# A nanobody against an Arcobacteraceae FtsZ C-terminal domain-containing protein

The nanobody covered an exposed β-strand and its flanking helices on the target, a cell division protein FtsZ C-terminal domain-containing protein from Arcobacteraceae. All structures and outcomes here were computed, and none was confirmed experimentally.

Target sequence: MSLDTAKNDLQDLQTILSKIGRVAGYVKVFNVEDNITSDIQKEFSNEVKSAKGIYLEFEILPTSSIVAVNDVMCFINNNIDENCEVIFTTQTNEDLPQNSIKCKILFTGLV

Starting nanobody: QLQLVESGGGLVQAGGSLRLSCTASGRTLTMGWFRQGPGKEREFVASISRSGGTIYYADSVKGRFTISRDNAKNTLYLQMNSLKSEDTAVYYCAKIFTFSGPIPPDSPNFVNVWGKGTRVTVSS

Predicted structure:
Amino acid sequence: MSLDTAKNDLQDLQTILSKIGRVAGYVKVFNVEDNITSDIQKEFSNEVKSAKGIYLEFEILPTSSIVAVNDVMCFINNNIDENCEVIFTTQTNEDLPQNSIKCKILFTGLV
Amino acid sequence: QLQLVESGGGLVQAGGSLRLSCTASGRTLTMGWFRQGPGKEREFVASISRSGGTIYYADSVKGRFTISRDNAKNTLYLQMNSLKSEDTAVYYCAKIFTFSGPIPPDSPNFVNVWGKGTRVTVSS
Repeated sequence: MSLDTAKNDLQDLQTILSKIGRVAGYVKVFNVEDNITSDIQKEFSNEVKSAKGIYLEFEILPTSSIVAVNDVMCFINNNIDENCEVIFTTQTNEDLPQNSIKCKILFTGLV
Repeated sequence: QLQLVESGGGLVQAGGSLRLSCTASGRTLTMGWFRQGPGKEREFVASISRSGGTIYYADSVKGRFTISRDNAKNTLYLQMNSLKSEDTAVYYCAKIFTFSGPIPPDSPNFVNVWGKGTRVTVSS
């Protein structure tokens, strides 16, 4: 048995990227034990609440736990509007430092 | 505000079939179904992207359940065949974050909006 290999639908991705408004975001490498949600909250608390679209990409080592990904996505879920569309993806990156996670976040449709 | 309304639940004998529907009050990207059995945590059942190009199933239902959607009607469906007593649960329609990756997004924490639920009872 196999599940279909998951990948973003191009139409879904285009929906996020074409939201009218400002964009903001960053690309940042964390240690997996860092308080990643606190960093996002400090930098983007207003953006999380007002975004019409959010794209997140996590790069992790093949052996990494996904706890940090879950924590970030819970934070996003607790702060967004019901009409905000969220896409997230994970991929492996064997070149990352040990115990690190790379987080790429884009907020679209900002006021 | 987005509303999700399920229908189609009921009592069915083991081995039987049932089709659930969920009507959304607006456009959505990824939608899916979760269920909560007696004394259990809410668990993922299936999800489908807006285009229908990305579909996930929980292992426990794969081959027996089929998720589909009709975007013109803003309606999500779950066709449940070969029902077992273990399928007895309240079934919830959900708007789910869109996910791309090797592991399906089977956590309730990725659900943005929940429906009210529809009860399915499978008798032996």

Numbering is sequential along each chain, without an antibody scheme. Initially, Thr98 and Ser100 in the binder's CDR3 loop paired backbones with the target strand at Val86 and Phe88, while binder Phe97 and Phe110 lay between that strand and the helix bearing target Met73. Each variant was built on the best design so far and compared with it.

## The Asp12 helix of the target

The Leu29→Asp, Pro102→Ala variant was predicted to be a far weaker binder. It could not be placed reliably. Leu29 had rested against target Asp12, Thr15 and Glu85, so aspartate may have been repelled, although losing the proline could also have loosened CDR3.

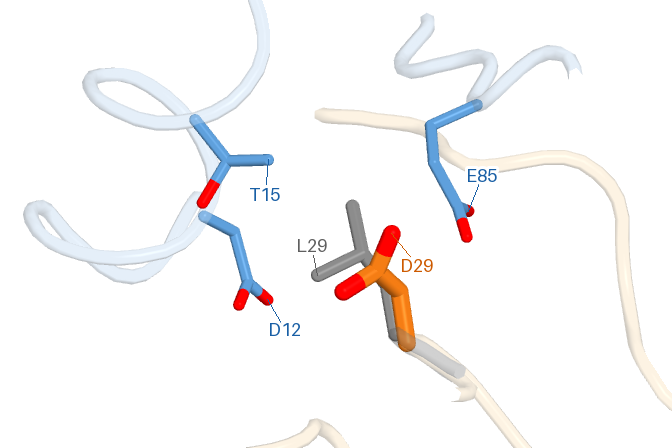
Leu29→Asp laid onto the earlier pose, with the old side chain gray, the new one orange, and target Asp12, Thr15 and Glu85 blue. Each close-up shows one of several predicted models, with close polar atoms joined by dashes; the description keeps to bonds found in a majority of the models.

Leu29→Lys with Thr54→Asp amounted to a downgrade in predicted binding. Lys29 formed a salt bridge with target Asp12, and Asp54 a hydrogen bond with target Thr5. However, the pose shifted and backbone pairing with target Val86 was lost, which perhaps outweighed those gains.

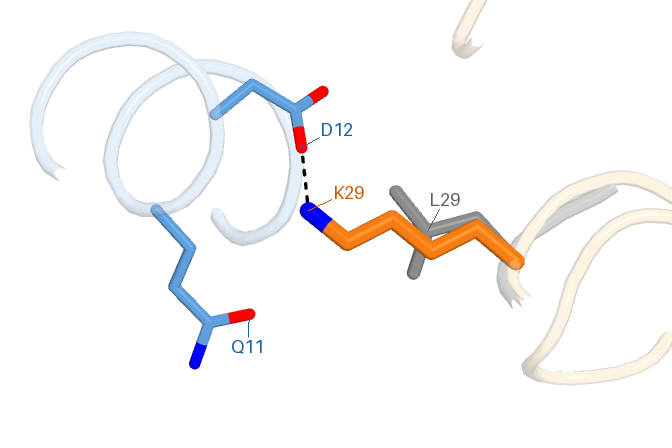
Leu29→Lys beside target Gln11 and Asp12, with the old binder laid onto the new pose.

## CDR3 between strand and helix

For Gly101→Leu with Asn109→Thr, modelled binding was weaker. Leu101 added packing along target Phe88, Thr89 and Thr90, and Thr109 kept the asparagine's contacts, so the interface offered no clear explanation.

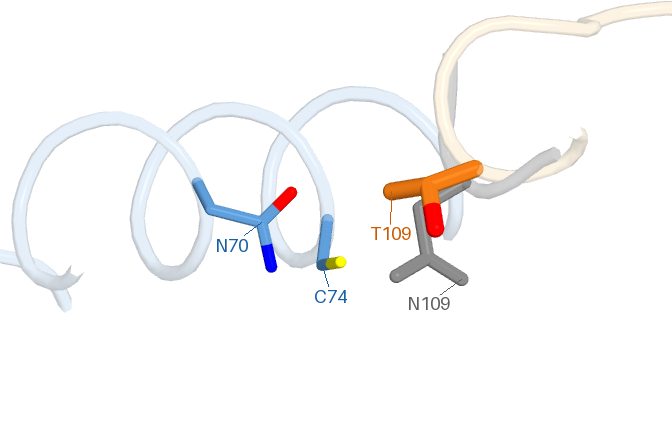
Asn109→Thr beside target Asn70 and Cys74.

Asn109→Asp with Phe110→Tyr was flagged by the prediction as probably tighter, and both were carried forward. Residue 109 still met target Cys74 and Asn77, and the ring at 110 still lay on target Met73 and Phe88. These unchanged contacts did not account for the gain.

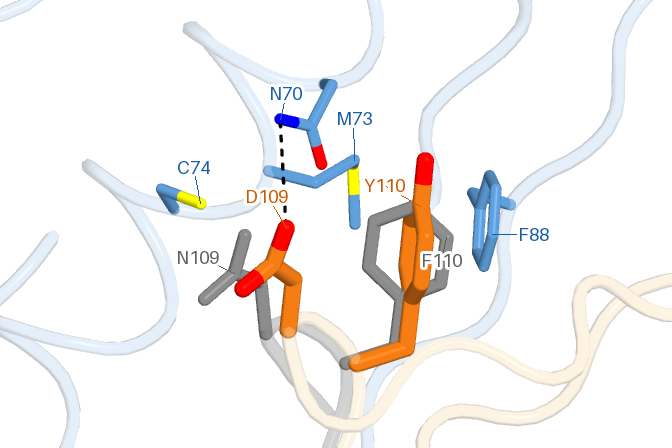
Phe110→Tyr and Asn109→Asp with target Asn70, Met73, Cys74 and Phe88.

Computed binding after Phe97→Tyr and Ser100→Glu was far worse. No dependable pose emerged. The added hydroxyl may have fitted poorly in the largely nonpolar pocket Phe97 had occupied, or glutamate may have repelled target Asp9, by now a hydrogen-bond partner of Ser100.

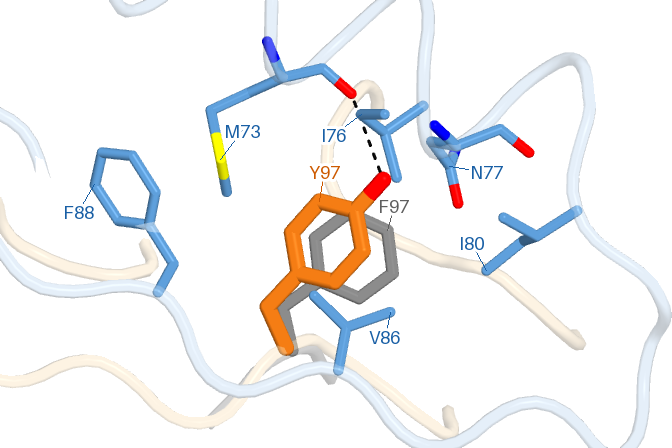
Phe97→Tyr among target Met73, Asn77, Ile80, Val86 and Phe88.

The Tyr110→His, Val113→Leu variant was predicted to bind far more weakly. Histidine kept target Met73 but lost Phe88, and Leu113 only grazed target Glu82, where valine had packed. The smaller ring may have been unable to span helix and strand.

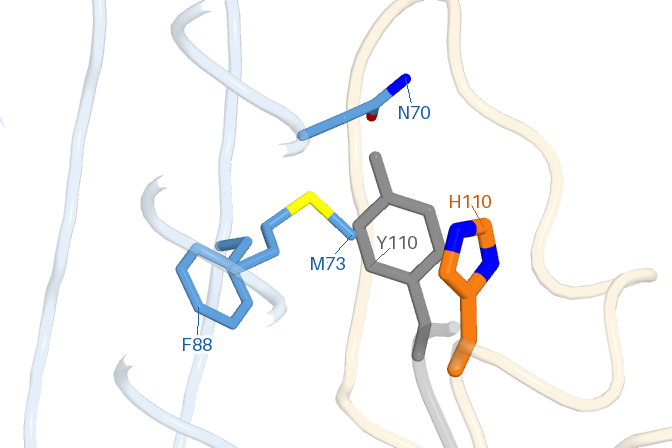
Tyr110→His beside target Asn70, Met73 and Phe88.

Phe97→Arg with Asp109→Arg was a large downgrade in modelled binding. The binder's placement became uncertain. Burying a charge where Phe97 had met target Met73, Ile80 and Val86 was a plausible cause, though either arginine could have contributed.

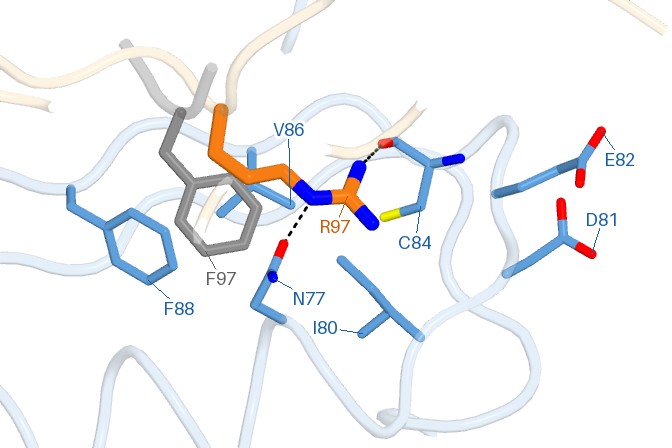
Phe97→Arg with target Asn77, Ile80, Glu82, Val86 and Phe88.

For Phe97→Leu with Ser100→Tyr, predicted binding was on par with the best design so far, and neither was kept. Leucine gave up target Met73 and Ile80, while tyrosine preserved the backbone pairing and leaned on target Asp9 and Ile87. The effects may have cancelled, or both been small.

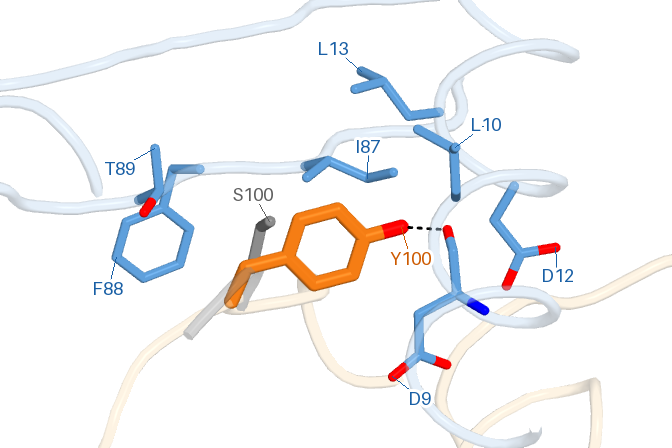
Ser100→Tyr near target Asp9, Asp12, Ile87 and Phe88.

## CDR2 and the centre of the interface

Ser51→Arg with Pro105→Ala came out as probably looser in the prediction. Arginine traded serine's hydrogen bond to target Asn8 for one to Gln11, while alanine lost the proline's packing against target Phe88. Binder Ser100 also let go of target Asp9.

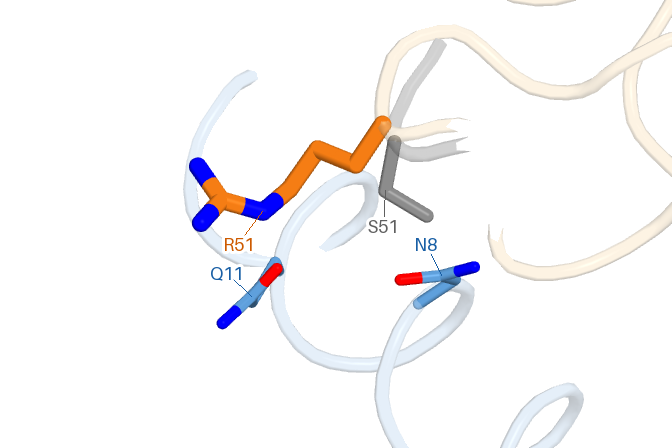
Ser51→Arg beside target Asn8 and Gln11.

Modelled binding after Ser51→His and Phe99→Met was far worse. His51 gained a hydrogen bond to target Asp12, and Met99 touched target Met73 instead of Thr89. Binder Phe97 and Tyr110 both lost target Phe88, suggesting that the new contacts could not offset a disturbed aromatic cluster.

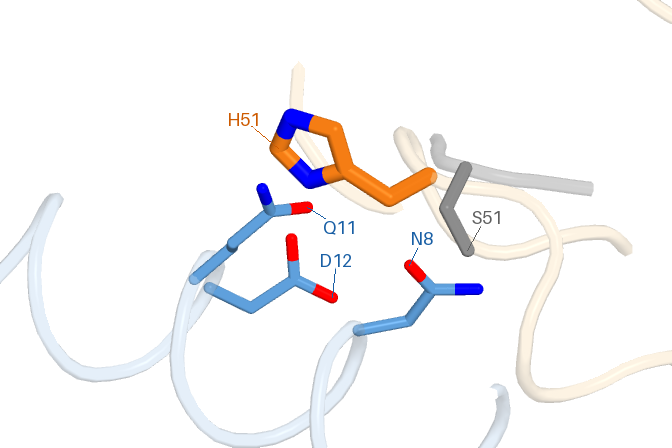
Ser51→His beside target Asn8, Gln11 and Asp12.

The Arg50→Trp, Phe97→Ser variant was predicted to be a stronger binder, and became the best design so far. Trp50, like the arginine, only brushed target Asp12. Ser97 gave up target Met73 and Ile80 but hydrogen-bonded to Asn77, while binder Asp109 and Tyr110 reached target Asn70. A small polar residue may have let the loop settle against the helix, though its effect was not isolated.

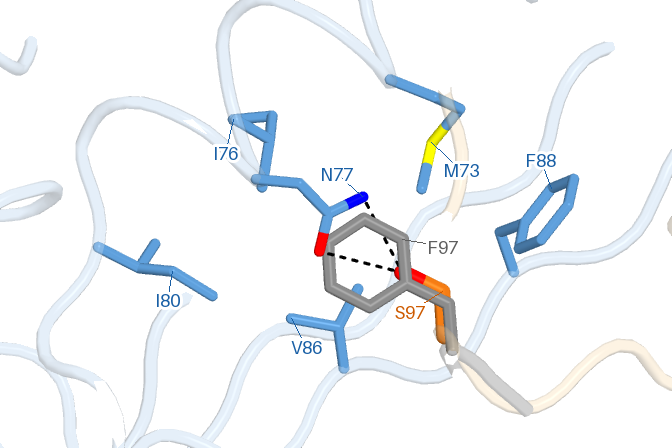
Phe97→Ser among target Met73, Asn77, Ile80, Val86 and Phe88.

Ser97→Arg with Phe99→Asp meant a steep downgrade in computed binding. No trustworthy pose was found. Both put charges beside target Phe88, probably a poor exchange for serine's compact fit and phenylalanine's nonpolar packing.

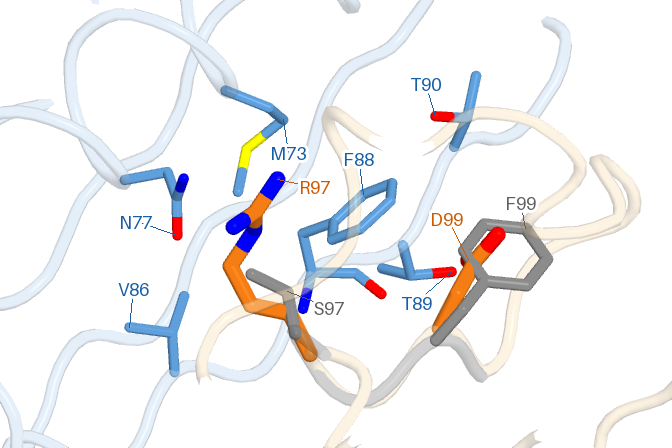
Ser97→Arg and Phe99→Asp with target Met73, Asn77, Phe88 and Thr89.

## The ends of the strand and the neighbouring helices

For Thr28→His with Asn112→Thr, predicted binding was weaker. Position 28 stayed peripheral, near target Glu85. Asn112 had packed against target Asn77 and bonded to its backbone; threonine still hydrogen-bonded to that residue but lost both of those contacts, perhaps through its shorter reach.

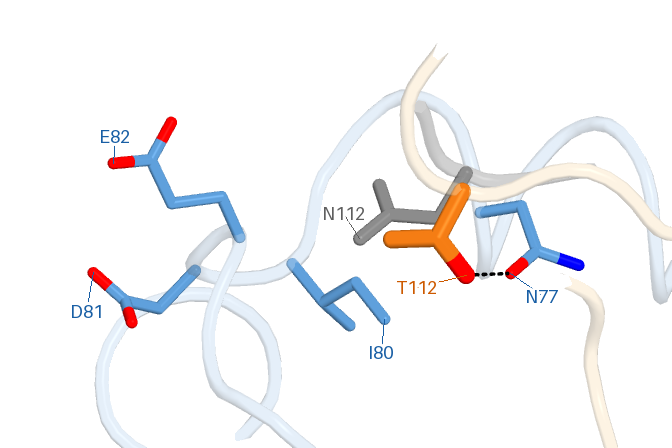
Asn112→Thr beside target Asn77, Ile80, Asp81 and Glu82.

Phe99→Tyr with Ile103→Tyr registered as probably tighter in the prediction, and both were carried forward. Tyr99 retained target Phe88 and Thr89 and added packing and a hydrogen bond at Thr90. Tyr103 covered target Ile60, Ile66 and Thr90, whereas isoleucine had made no lasting contact. Either extension of the interface could have helped.

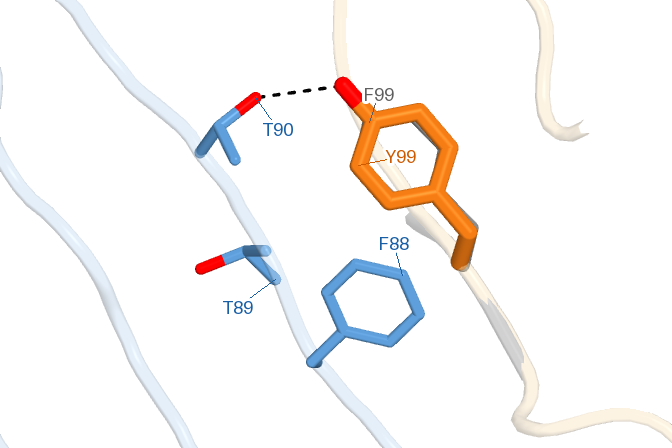
Phe99→Tyr along target Phe88, Thr89 and Thr90.

Computed binding after Tyr99→Phe and Tyr110→Phe was far worse. The rings kept most of their packing but lost their hydrogen bonds to target Thr90 and Asn70, respectively. Since only the hydroxyls were removed, at least one of them evidently mattered.

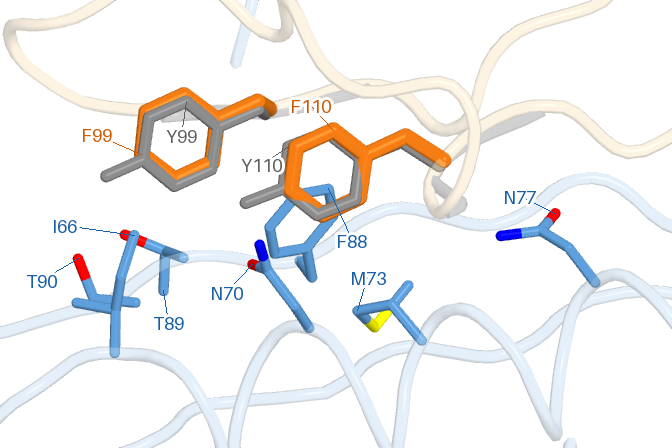
Tyr110→Phe and Tyr99→Phe with target Asn70, Met73, Phe88 and Thr90.

The Ser97→Ala, Asp109→Asn variant was predicted to be a weaker binder. Alanine stayed on the strand but lacked serine's hydrogen bond to target Asn77. Asn109 lost target Asn70 and the backbone bond to Cys74, so both changes seemed to loosen the hold on the helix.

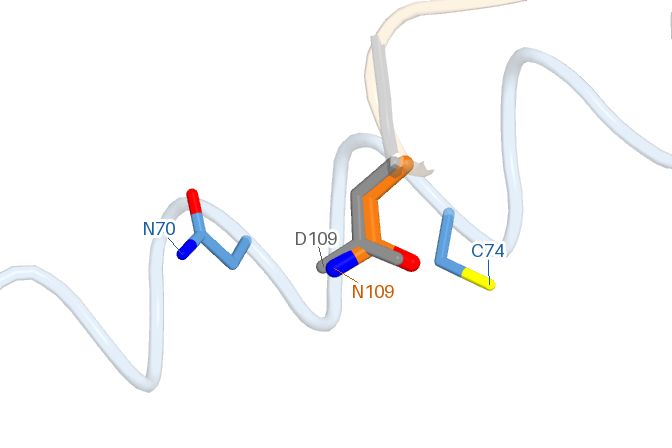
Asp109→Asn beside target Asn70 and Cys74.

Thr54→Arg with Gly101→Gln was a large downgrade in modelled binding. Both positions had been marginal; now Arg54 formed a salt bridge with target Asp9, and Gln101 bonded to target Thr89 and Thr90. Binder Tyr99, however, lost its hold on Thr90, possibly displaced by the glutamine.

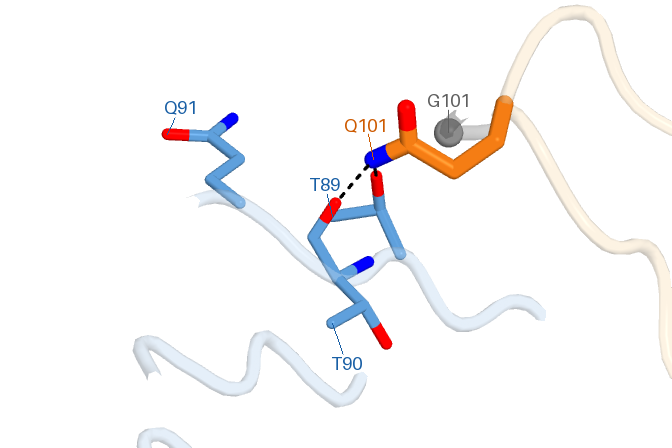
Gly101→Gln beside target Thr89, Thr90 and Gln91.

For Tyr99→Arg with Ser100→Lys, computed binding was weaker. Lys100 made salt bridges with target Asp9 and Asp12 but lost serine's backbone pairing with Thr90, and Arg99 retained only target Phe88. Complementary charge apparently did not repay the losses along the strand.

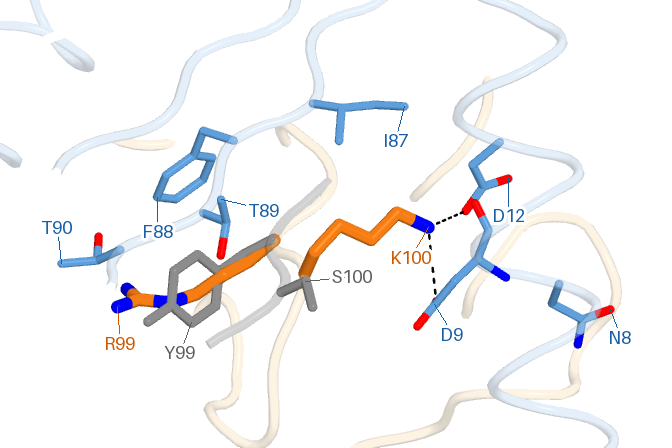
Ser100→Lys and Tyr99→Arg with target Asp9, Asp12, Phe88 and Thr90.

Ser97→Met with Asp109→Asn was flagged by the prediction as probably far looser. Methionine packed more widely, reaching target Met73 and Ile76, but binder residues 97, 109 and 112 lost their hydrogen bonds to target Asn77. The earlier Ala97 variant also carried Asn109 and suffered less, which pointed to methionine, perhaps wedging the loop off the helix.

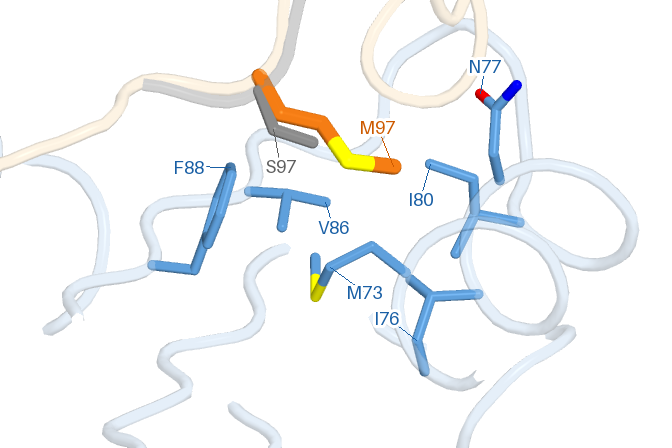
Ser97→Met among target Met73, Ile76, Asn77, Val86 and Phe88.

## The whole interface

The best design overall carried Arg50→Trp, Phe97→Ser, Phe99→Tyr, Ile103→Tyr, Asn109→Asp and Phe110→Tyr. It was predicted to bind far better than the starting nanobody, with a confidently modelled interface.

Final sequence: QLQLVESGGGLVQAGGSLRLSCTASGRTLTMGWFRQGPGKEREFVASISWSGGTIYYADSVKGRFTISRDNAKNTLYLQMNSLKSEDTAVYYCAKISTYSGPYPPDSPDYVNVWGKGTRVTVSS

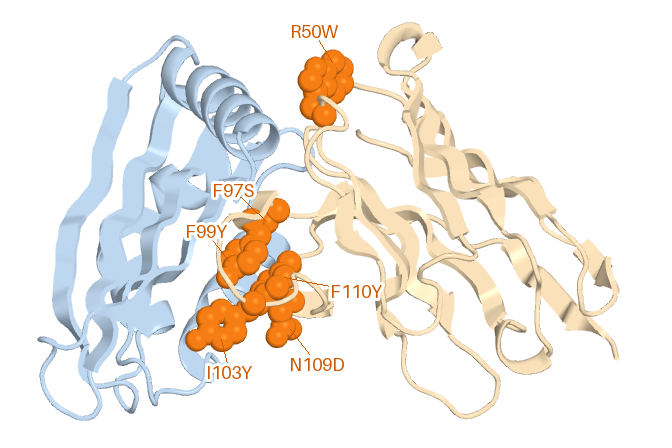
The final complex, with the target pale blue, the binder pale orange and the side chains that differ from the start as orange spheres.

The predictions favored a binder that paired its backbone, through Thr98 and Ser100, with the target strand from Val86 to Thr90 while also holding the adjacent helix. They favored a small hydrogen-bonding serine at binder position 97 and asparagine at 112, both facing target Asn77, and aspartate at 109 against target Asn70 and Cys74. Tyrosines at binder 99 and 110 combined packing on target Phe88 with hydrogen bonds, and another at 103 covered target Ile60 and Ile66. Because substitutions came in pairs, individual credit remained tentative, especially for binder Trp50.

The predictions disfavored variants with arginine or methionine at binder 97, charge at 29 or 99, larger residues at 51 or 101, or removal of both hydroxyls at 99 and 110. New salt bridges to target Asp9 or Asp12 did not pay when contacts along the strand were lost.